The target is a DUF370 domain-containing protein from Clostridia.

Target sequence: MALSEKYTSNWSYMYVHIGSDISVPAHWIIGIFDCDQITLSKESVRFIAEAEASNRLNWLTNRVPRSVVVTMDRVYFTPVTTATLRARCYGAKR

Starting minibinder sequence: QNNFVFKTDDGEEFYGSKDFVIHKKALKEMLRSDPTFFRSFKDFFRSIALLLAKKGEPKFAKKAEEVDSMSPDEVAEVFIEIMMKLAQ

Predicted complex (target, then binder):
Amino acid sequence: MALSEKYTSNWSYMYVHIGSDISVPAHWIIGIFDCDQITLSKESVRFIAEAEASNRLNWLTNRVPRSVVVTMDRVYFTPVTTATLRARCYGAKR
Amino acid sequence: QNNFVFKTDDGEEFYGSKDFVIHKKALKEMLRSDPTFFRSFKDFFRSIALLLAKKGEPKFAKKAEEVDSMSPDEVAEVFIEIMMKLAQ
């Protein structure tokens, strides 16, 4: 089903809950990635290490994270799955 | 089948699958405006391109080599292509 333009009219001003008690403006989100797919290579470790060295890395869990949320401001490791975050992004568009 | 493209009222495009979501305009703007992010994102790009090459698409190893010569917009477009292909 294609999402209609009516359902997406508030995207710029909507917030998305990304885990813990943290919500971010929807339009700050650059991408959401499954941790199991992308965080084990040395190149991905360098991307994460740069965010950490710049004090722009937030861990939203003390358990194994499920998703990496890349925003314009910082990178978040979250226990929320990519599928759930994707559904929340669609909900923000409604 | 698992891949999707979806467009907001203001024309912004999102690409994804069960494993990722990318906001194309936001990615391009960040790559254009922040040289530190651009440099570190190229490492992320290489990781994904090499993973796809190992999964039987060897032409993407060449993309990993080429990323340093790409513009911010090219990096965003090719990264989305790689992620969409990886998700298949």

All structures and binding effects described here are computed predictions, not experimental measurements.

## Design 1

The Ser40 to Gly variant is likely to bind less avidly than the starting binder, which remains the parent sequence. In the binder's second helix, Ser40 rests against target Phe47 and Glu50. Glycine hardly reaches either, and its flexibility may also destabilize the helix.

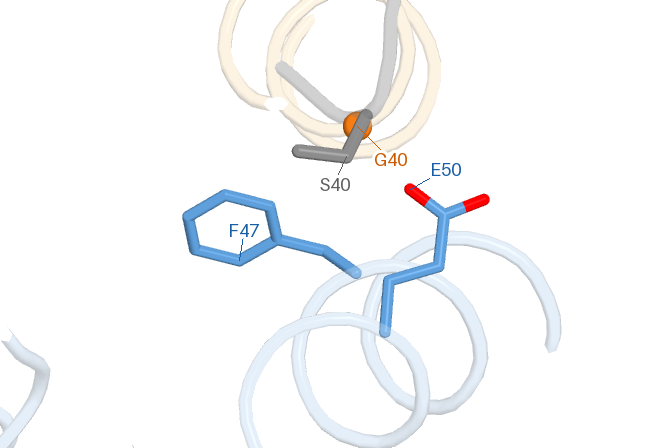
Ser40 to Gly beside target Phe47 and Glu50, with the old side chain gray, the new one orange and target residues blue. The close-ups each come from a single predicted structure, whose polar contacts are dashed; the description keeps to bonds found in a majority of the models.

## Design 2

Following Ile22 to Leu and Met30 to Tyr, predicted binding is sharply reduced. Leu22, in the binder's third strand, still meets target Phe33. Tyr30, in the first helix, keeps methionine's contacts with target Ile30 and Met72 and adds a hydrogen bond to the Met72 backbone. These contacts do not explain the loss, and neither mutation can be singled out.

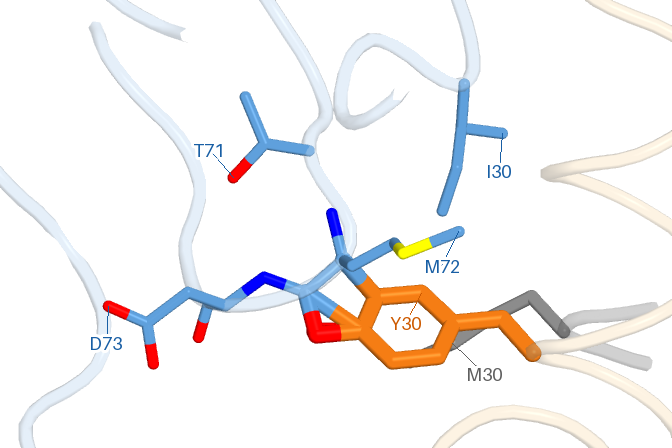
Met30 to Tyr near target Ile30 and Met72.

## Design 3

The variant with Asp43 to Asn and Phe44 to His is predicted to be a far weaker binder than the parent sequence. In the second helix, Asp43 originally touches target Glu43 and Arg46, while Phe44 sits among target Phe33, Ile38 and Phe47. The variant cannot be placed reliably on the target, perhaps because histidine is too polar for that hydrophobic cluster.

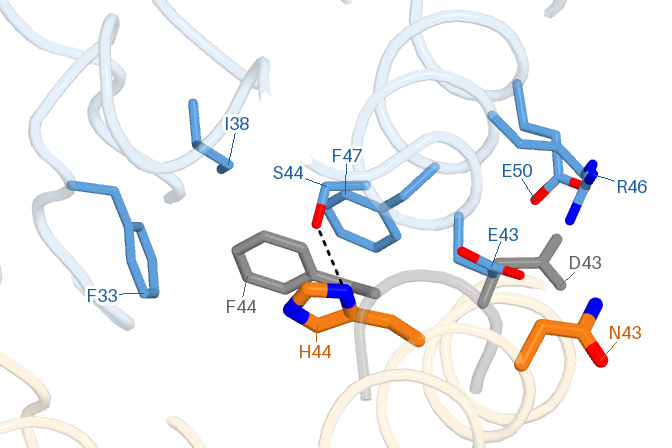
Asp43 to Asn and Phe44 to His, with target Phe33, Ile38, Glu43, Arg46 and Phe47.

## Design 4

On this prediction, Ser47 to Gly would make binding stronger. Serine's hydrogen bond to target Ser44 disappears, and glycine only grazes the target, but binder Phe44 now reaches Ser44. Removing the side chain may let the second helix settle more snugly. Gly47 joins the parent sequence.

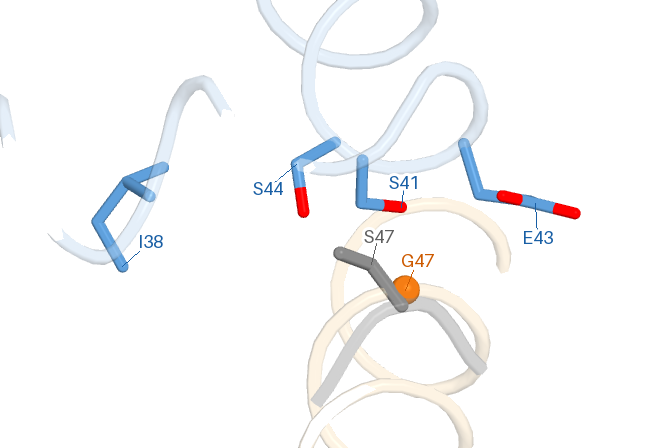
Ser47 to Gly opposite target Ser41, Glu43 and Ser44.

## Design 5

By the model's reckoning, the Asp19 to Pro variant is a weaker binder than the parent sequence. Proline keeps this loop's backbone hydrogen bond with target Asp34 and removes a negative charge beside it, but loses contact with target Gln37. That loss, or proline's rigidity, may outweigh any relief from repulsion.

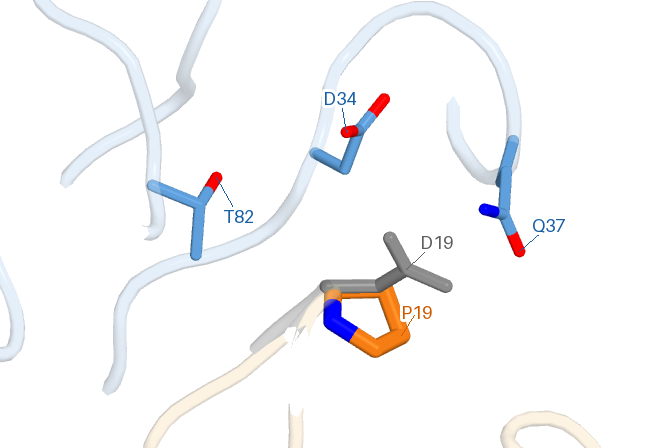
Asp19 to Pro near target Asp34 and Gln37.

## Design 6

The variant with Phe44 to Asn and Gly47 to Asn is likely to bind much less avidly than the parent sequence. No dependable bound structure emerges. Asn44 offers a polar amide in place of the ring that meets target Phe33, Ile38 and Phe47, while Asn47 adds bulk near target Ser44. Either could unseat the second helix.

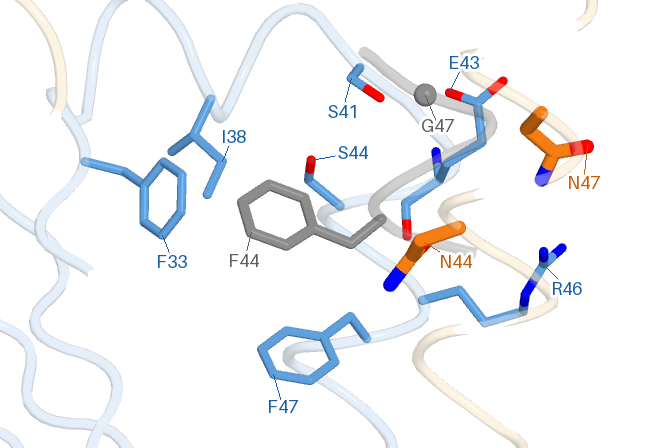
Phe44 to Asn and Gly47 to Asn, with target Phe33, Ile38, Ser44 and Phe47.

## Design 7

Following Ser40 to Met, modelled binding falls steeply. In the parent sequence, serine touches target Glu50. Methionine also reaches target Phe47 and Ala51, but binder Phe41 loses its own contact with Phe47. The longer side chain probably crowds the helix face, so its extra contacts may come at a neighbor's expense.

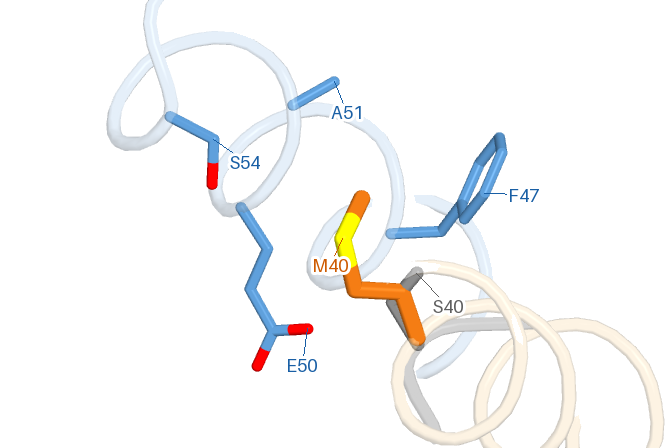
Ser40 to Met beside target Phe47, Glu50 and Ala51.

## Design 8

With Ile22 to Val and Phe79 to Asp, the binder is expected to be far weaker than the parent sequence. Both original residues lie against target Phe33. Val22 still does, but Asp79, in the fourth helix, makes no lasting target contact. Putting a charge into this hydrophobic cluster is the likelier cause, though the mutations are not separated.

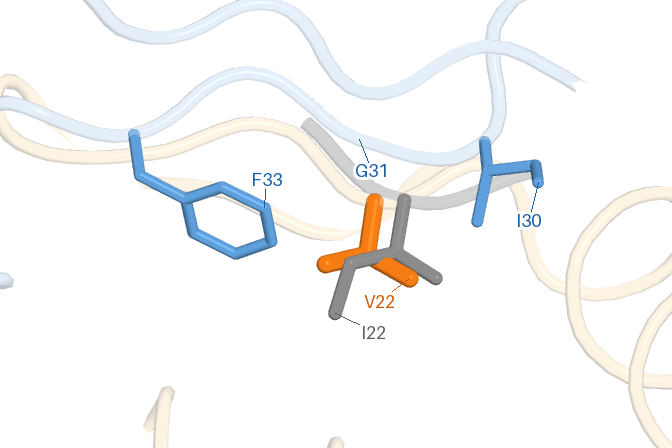
Ile22 to Val near target Ile30, Gly31 and Phe33.

## Design 9

On this prediction, Asp19 to Lys would leave binding about the same. Lysine preserves the backbone bond with target Asp34 and the contact with target Gln37, and turns a like-charge pairing with Asp34 into a salt bridge. Such bridges often earn little where water competes for the charges, which may apply here. The parent sequence keeps Asp19.

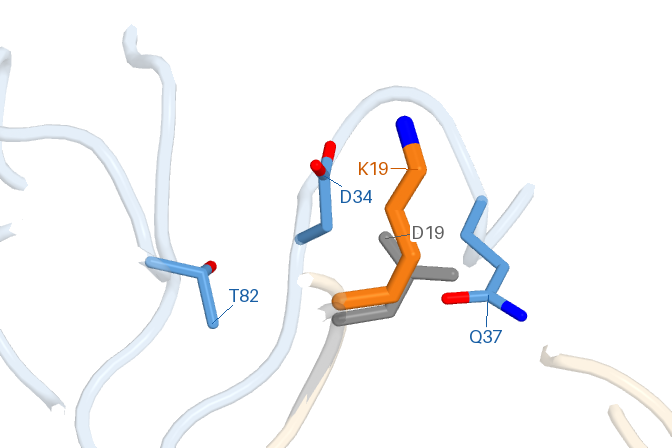
Asp19 to Lys near target Asp34 and Gln37.

## Design 10

By the model's reckoning, the variant with Phe4 to Gly and Phe20 to Tyr binds about as well as the parent sequence. In the first strand, Gly4 gives up packing against target Arg86 and only brushes Tyr90. In the third, Tyr20 maintains contact with target Phe33. The Phe4 ring may contribute little, unless tyrosine offsets its loss. Neither mutation is kept.

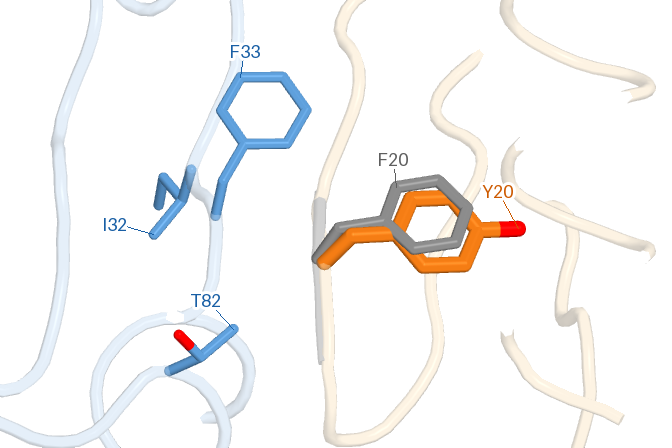
Phe20 to Tyr beside target Ile32, Phe33 and Thr82.

## Design 11

The His23 to Val variant is likely to bind far less avidly than the parent sequence. In the third strand, His23 hydrogen-bonds to the backbone of target Ile29 and pairs its own backbone with Ile30. Valine still touches Ile30, but both bonds vanish and the binder sits differently. A polar side chain may help hold this strand in register.

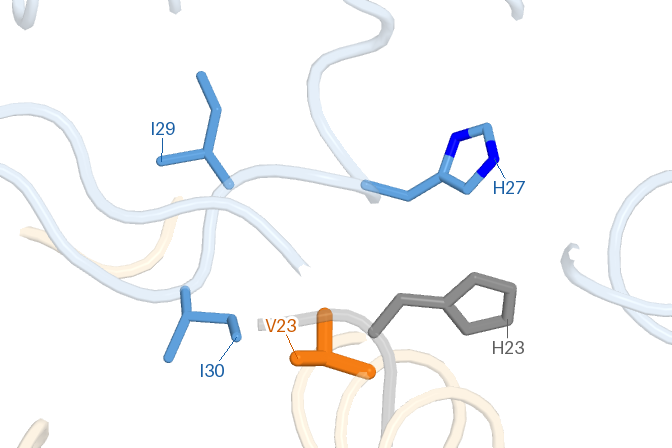
His23 to Val near target His27, Ile29 and Ile30, with the old binder overlaid on the new pose.

## Design 12

Following Asp10 to His and Phe44 to Asn, computed binding is greatly reduced, and the binder's placement becomes uncertain. Asp10, in a loop, only skims target Ser12, whereas Phe44 engages target Phe33, Ile38 and Phe47. Every polar replacement at binder position 44 so far accompanies a large loss, which implicates it, although always alongside another mutation.

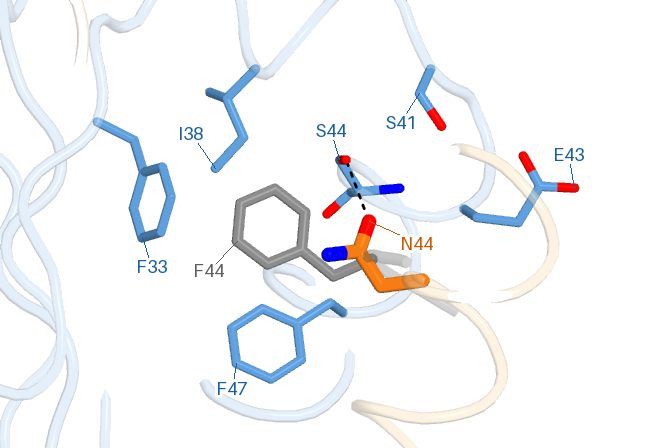
Phe44 to Asn, with target Phe33, Ile38 and Phe47.

## Design 13

The Phe37 to Leu variant is predicted to be a much weaker binder than the parent sequence. From the second helix, Phe37 spans target Ile30, Phe47 and Val70. Leucine touches target Arg56 instead, and binder Met30 loses contact with target Met72. Hydrophobicity alone seems insufficient here, and the patch probably needs the ring's reach and flat shape.

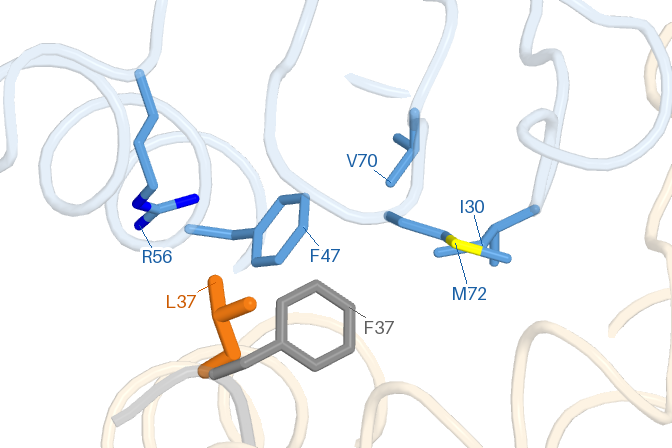
Phe37 to Leu among target Ile30, Phe47, Arg56 and Val70.

## Design 14

On this prediction, Met30 to Lys with Phe44 to Leu would strengthen binding. Lysine's long side chain preserves the packing against target Ile30 and Met72 and adds a hydrogen bond to the Met72 backbone. Tyr30 makes that bond too in design 2, so the bond alone guarantees nothing.

Leu44 gives up target Phe33 but retains Ile38, Ser44 and Phe47, suggesting that this site needs a nonpolar group more than a ring. Both mutations enter the parent sequence, their separate contributions unknown.

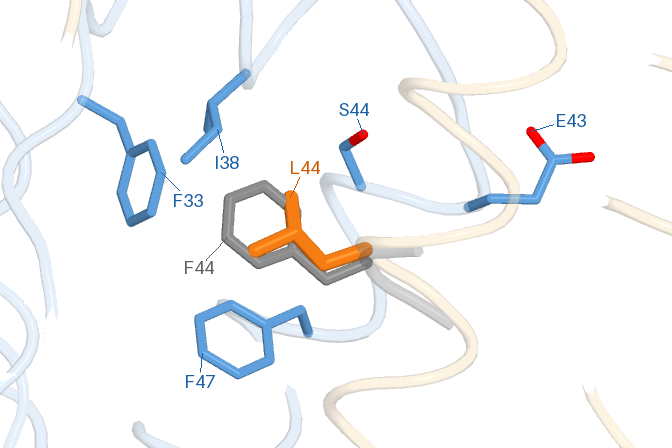
Phe44 to Leu among target Phe33, Ile38, Ser44 and Phe47.

## Design 15

By the model's reckoning, the variant with Phe4 to Glu and Phe14 to Ile is a stronger binder than the parent sequence. Where Phe4 simply leans on target Arg86, glutamate forms a salt bridge with it and also touches and hydrogen-bonds to target Tyr90. Ile14, in the second strand, keeps the contact with target Trp11.

The new polar interactions plausibly outweigh the hydrogen bonds lost from binder Lys18 to target Arg86 and from binder His23 to target Ile29, though Ile14 may also help. Both mutations are carried forward.

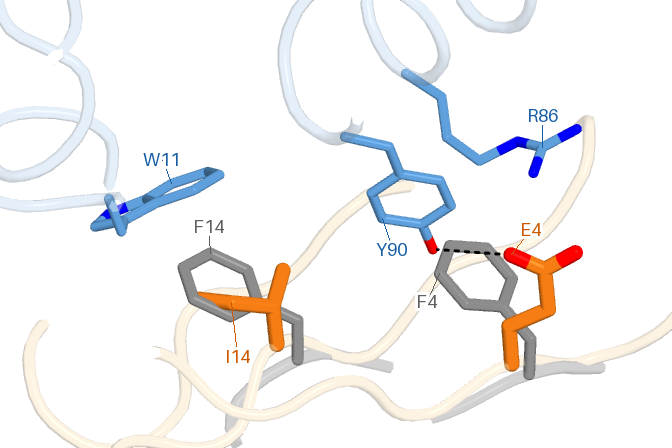
Phe4 to Glu and Phe14 to Ile, with target Trp11, Arg86 and Tyr90.

## Design 16

The Asp9 to Gln variant is likely to bind about as well as the parent sequence. This loop residue trades its contacts with target Asn10 for a backbone bond with Thr8 and packing against Ser9. Binder Glu4 and Val5 also gain bonds near the target's N terminus. Ordering that segment may cost as much as the bonds return, and Asp9 stays.

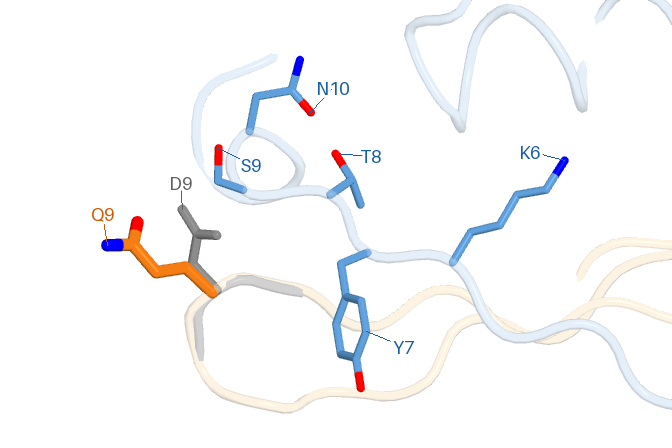
Asp9 to Gln alongside target Lys6 through Asn10.

## Design 17

Following Val21 to Arg, predicted binding drops sharply. Arginine retains valine's backbone pairing with target Ile32 and its packing against Ile32 and Arg86, and extends to target Trp11 and Cys89. Binder Asp19 meanwhile loses target Gln37. A bulky positive group probably fits poorly between a hydrophobic side chain and another arginine.

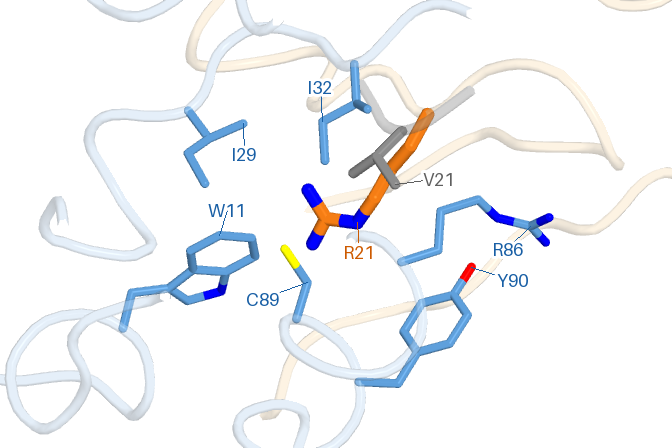
Val21 to Arg among target Trp11, Ile32, Arg86 and Cys89.

## Design 18

With Ser17 to Asp and Phe20 to His, the binder is expected to be weaker than the parent sequence. Asp17, in the second strand, keeps the backbone hydrogen bond to target Arg86, and His20 still meets target Phe33. The contacts give no clear cause, although histidine's polar ring may be a poorer partner for Phe33.

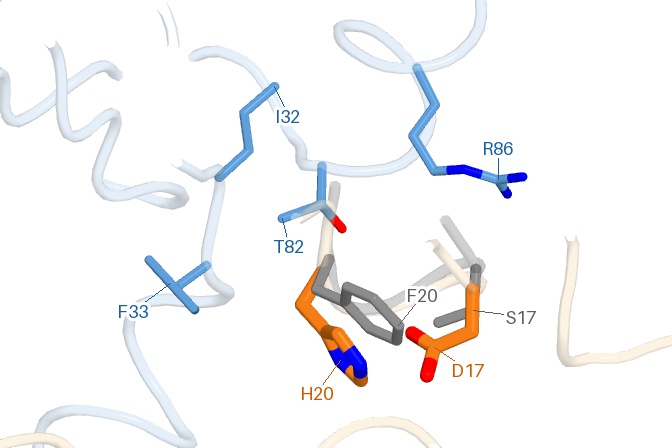
Ser17 to Asp and Phe20 to His near target Phe33, Thr82 and Arg86.

## Design 19

On this prediction, Ile22 to Val with His23 to Thr would make little difference to binding. Val22 stays against target Phe33, though binder Phe20 loses that contact. Thr23 gives up histidine's interactions with target Trp11 but keeps the backbone pairing with Ile30 and bonds to the backbones of target Ile29 and Ile30. Threonine resembles valine in shape, so the contrast with design 11 suggests that its hydroxyl matters. Neither mutation is kept.

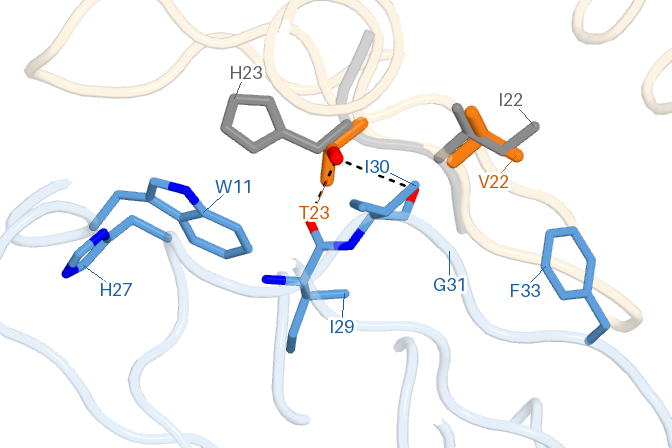
Ile22 to Val and His23 to Thr near target Trp11, Ile29, Ile30 and Phe33.

## What the predictions favor

Design 15 is the best overall and is predicted to bind far more strongly than the starting binder. It carries Phe4 to Glu, Phe14 to Ile, Met30 to Lys, Phe44 to Leu and Ser47 to Gly.

Final sequence: QNNEVFKTDDGEEIYGSKDFVIHKKALKEKLRSDPTFFRSFKDLFRGIALLLAKKGEPKFAKKAEEVDSMSPDEVAEVFIEIMMKLAQ

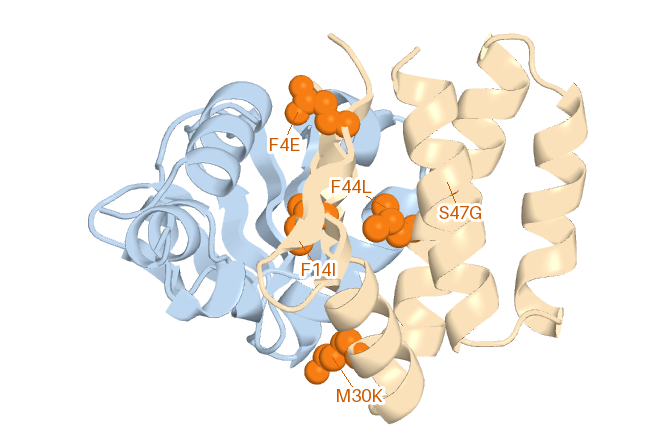
The final complex, with the target pale blue, the binder pale orange and side chains that differ from the start as orange spheres.

The predictions favor a binder whose backbone at positions 19, 21 and 23 pairs with target Asp34, Ile32 and Ile30. They accept Asp or Lys at 19, and prefer compact, nonpolar Val at 21 and a hydrogen-bonding His or Thr at 23.

Beside this strand, they favor covering the target's hydrophobic face with an aromatic ring at binder position 37, Leu or Phe at 44, and largely nonpolar residues at 20, 22 and 79 around target Phe33. Small residues suit the second helix at Ser40 and Gly47. At the margins, binder Glu4 complements target Arg86 and Tyr90, and binder Lys30 reaches the target Met72 backbone, though each is supported only as part of a pair of mutations.

The predictions argue against polar replacements at binder positions 44 and 79, Leu at 37, Gly or Met at 40, Pro at 19, Arg at 21 and Val at 23.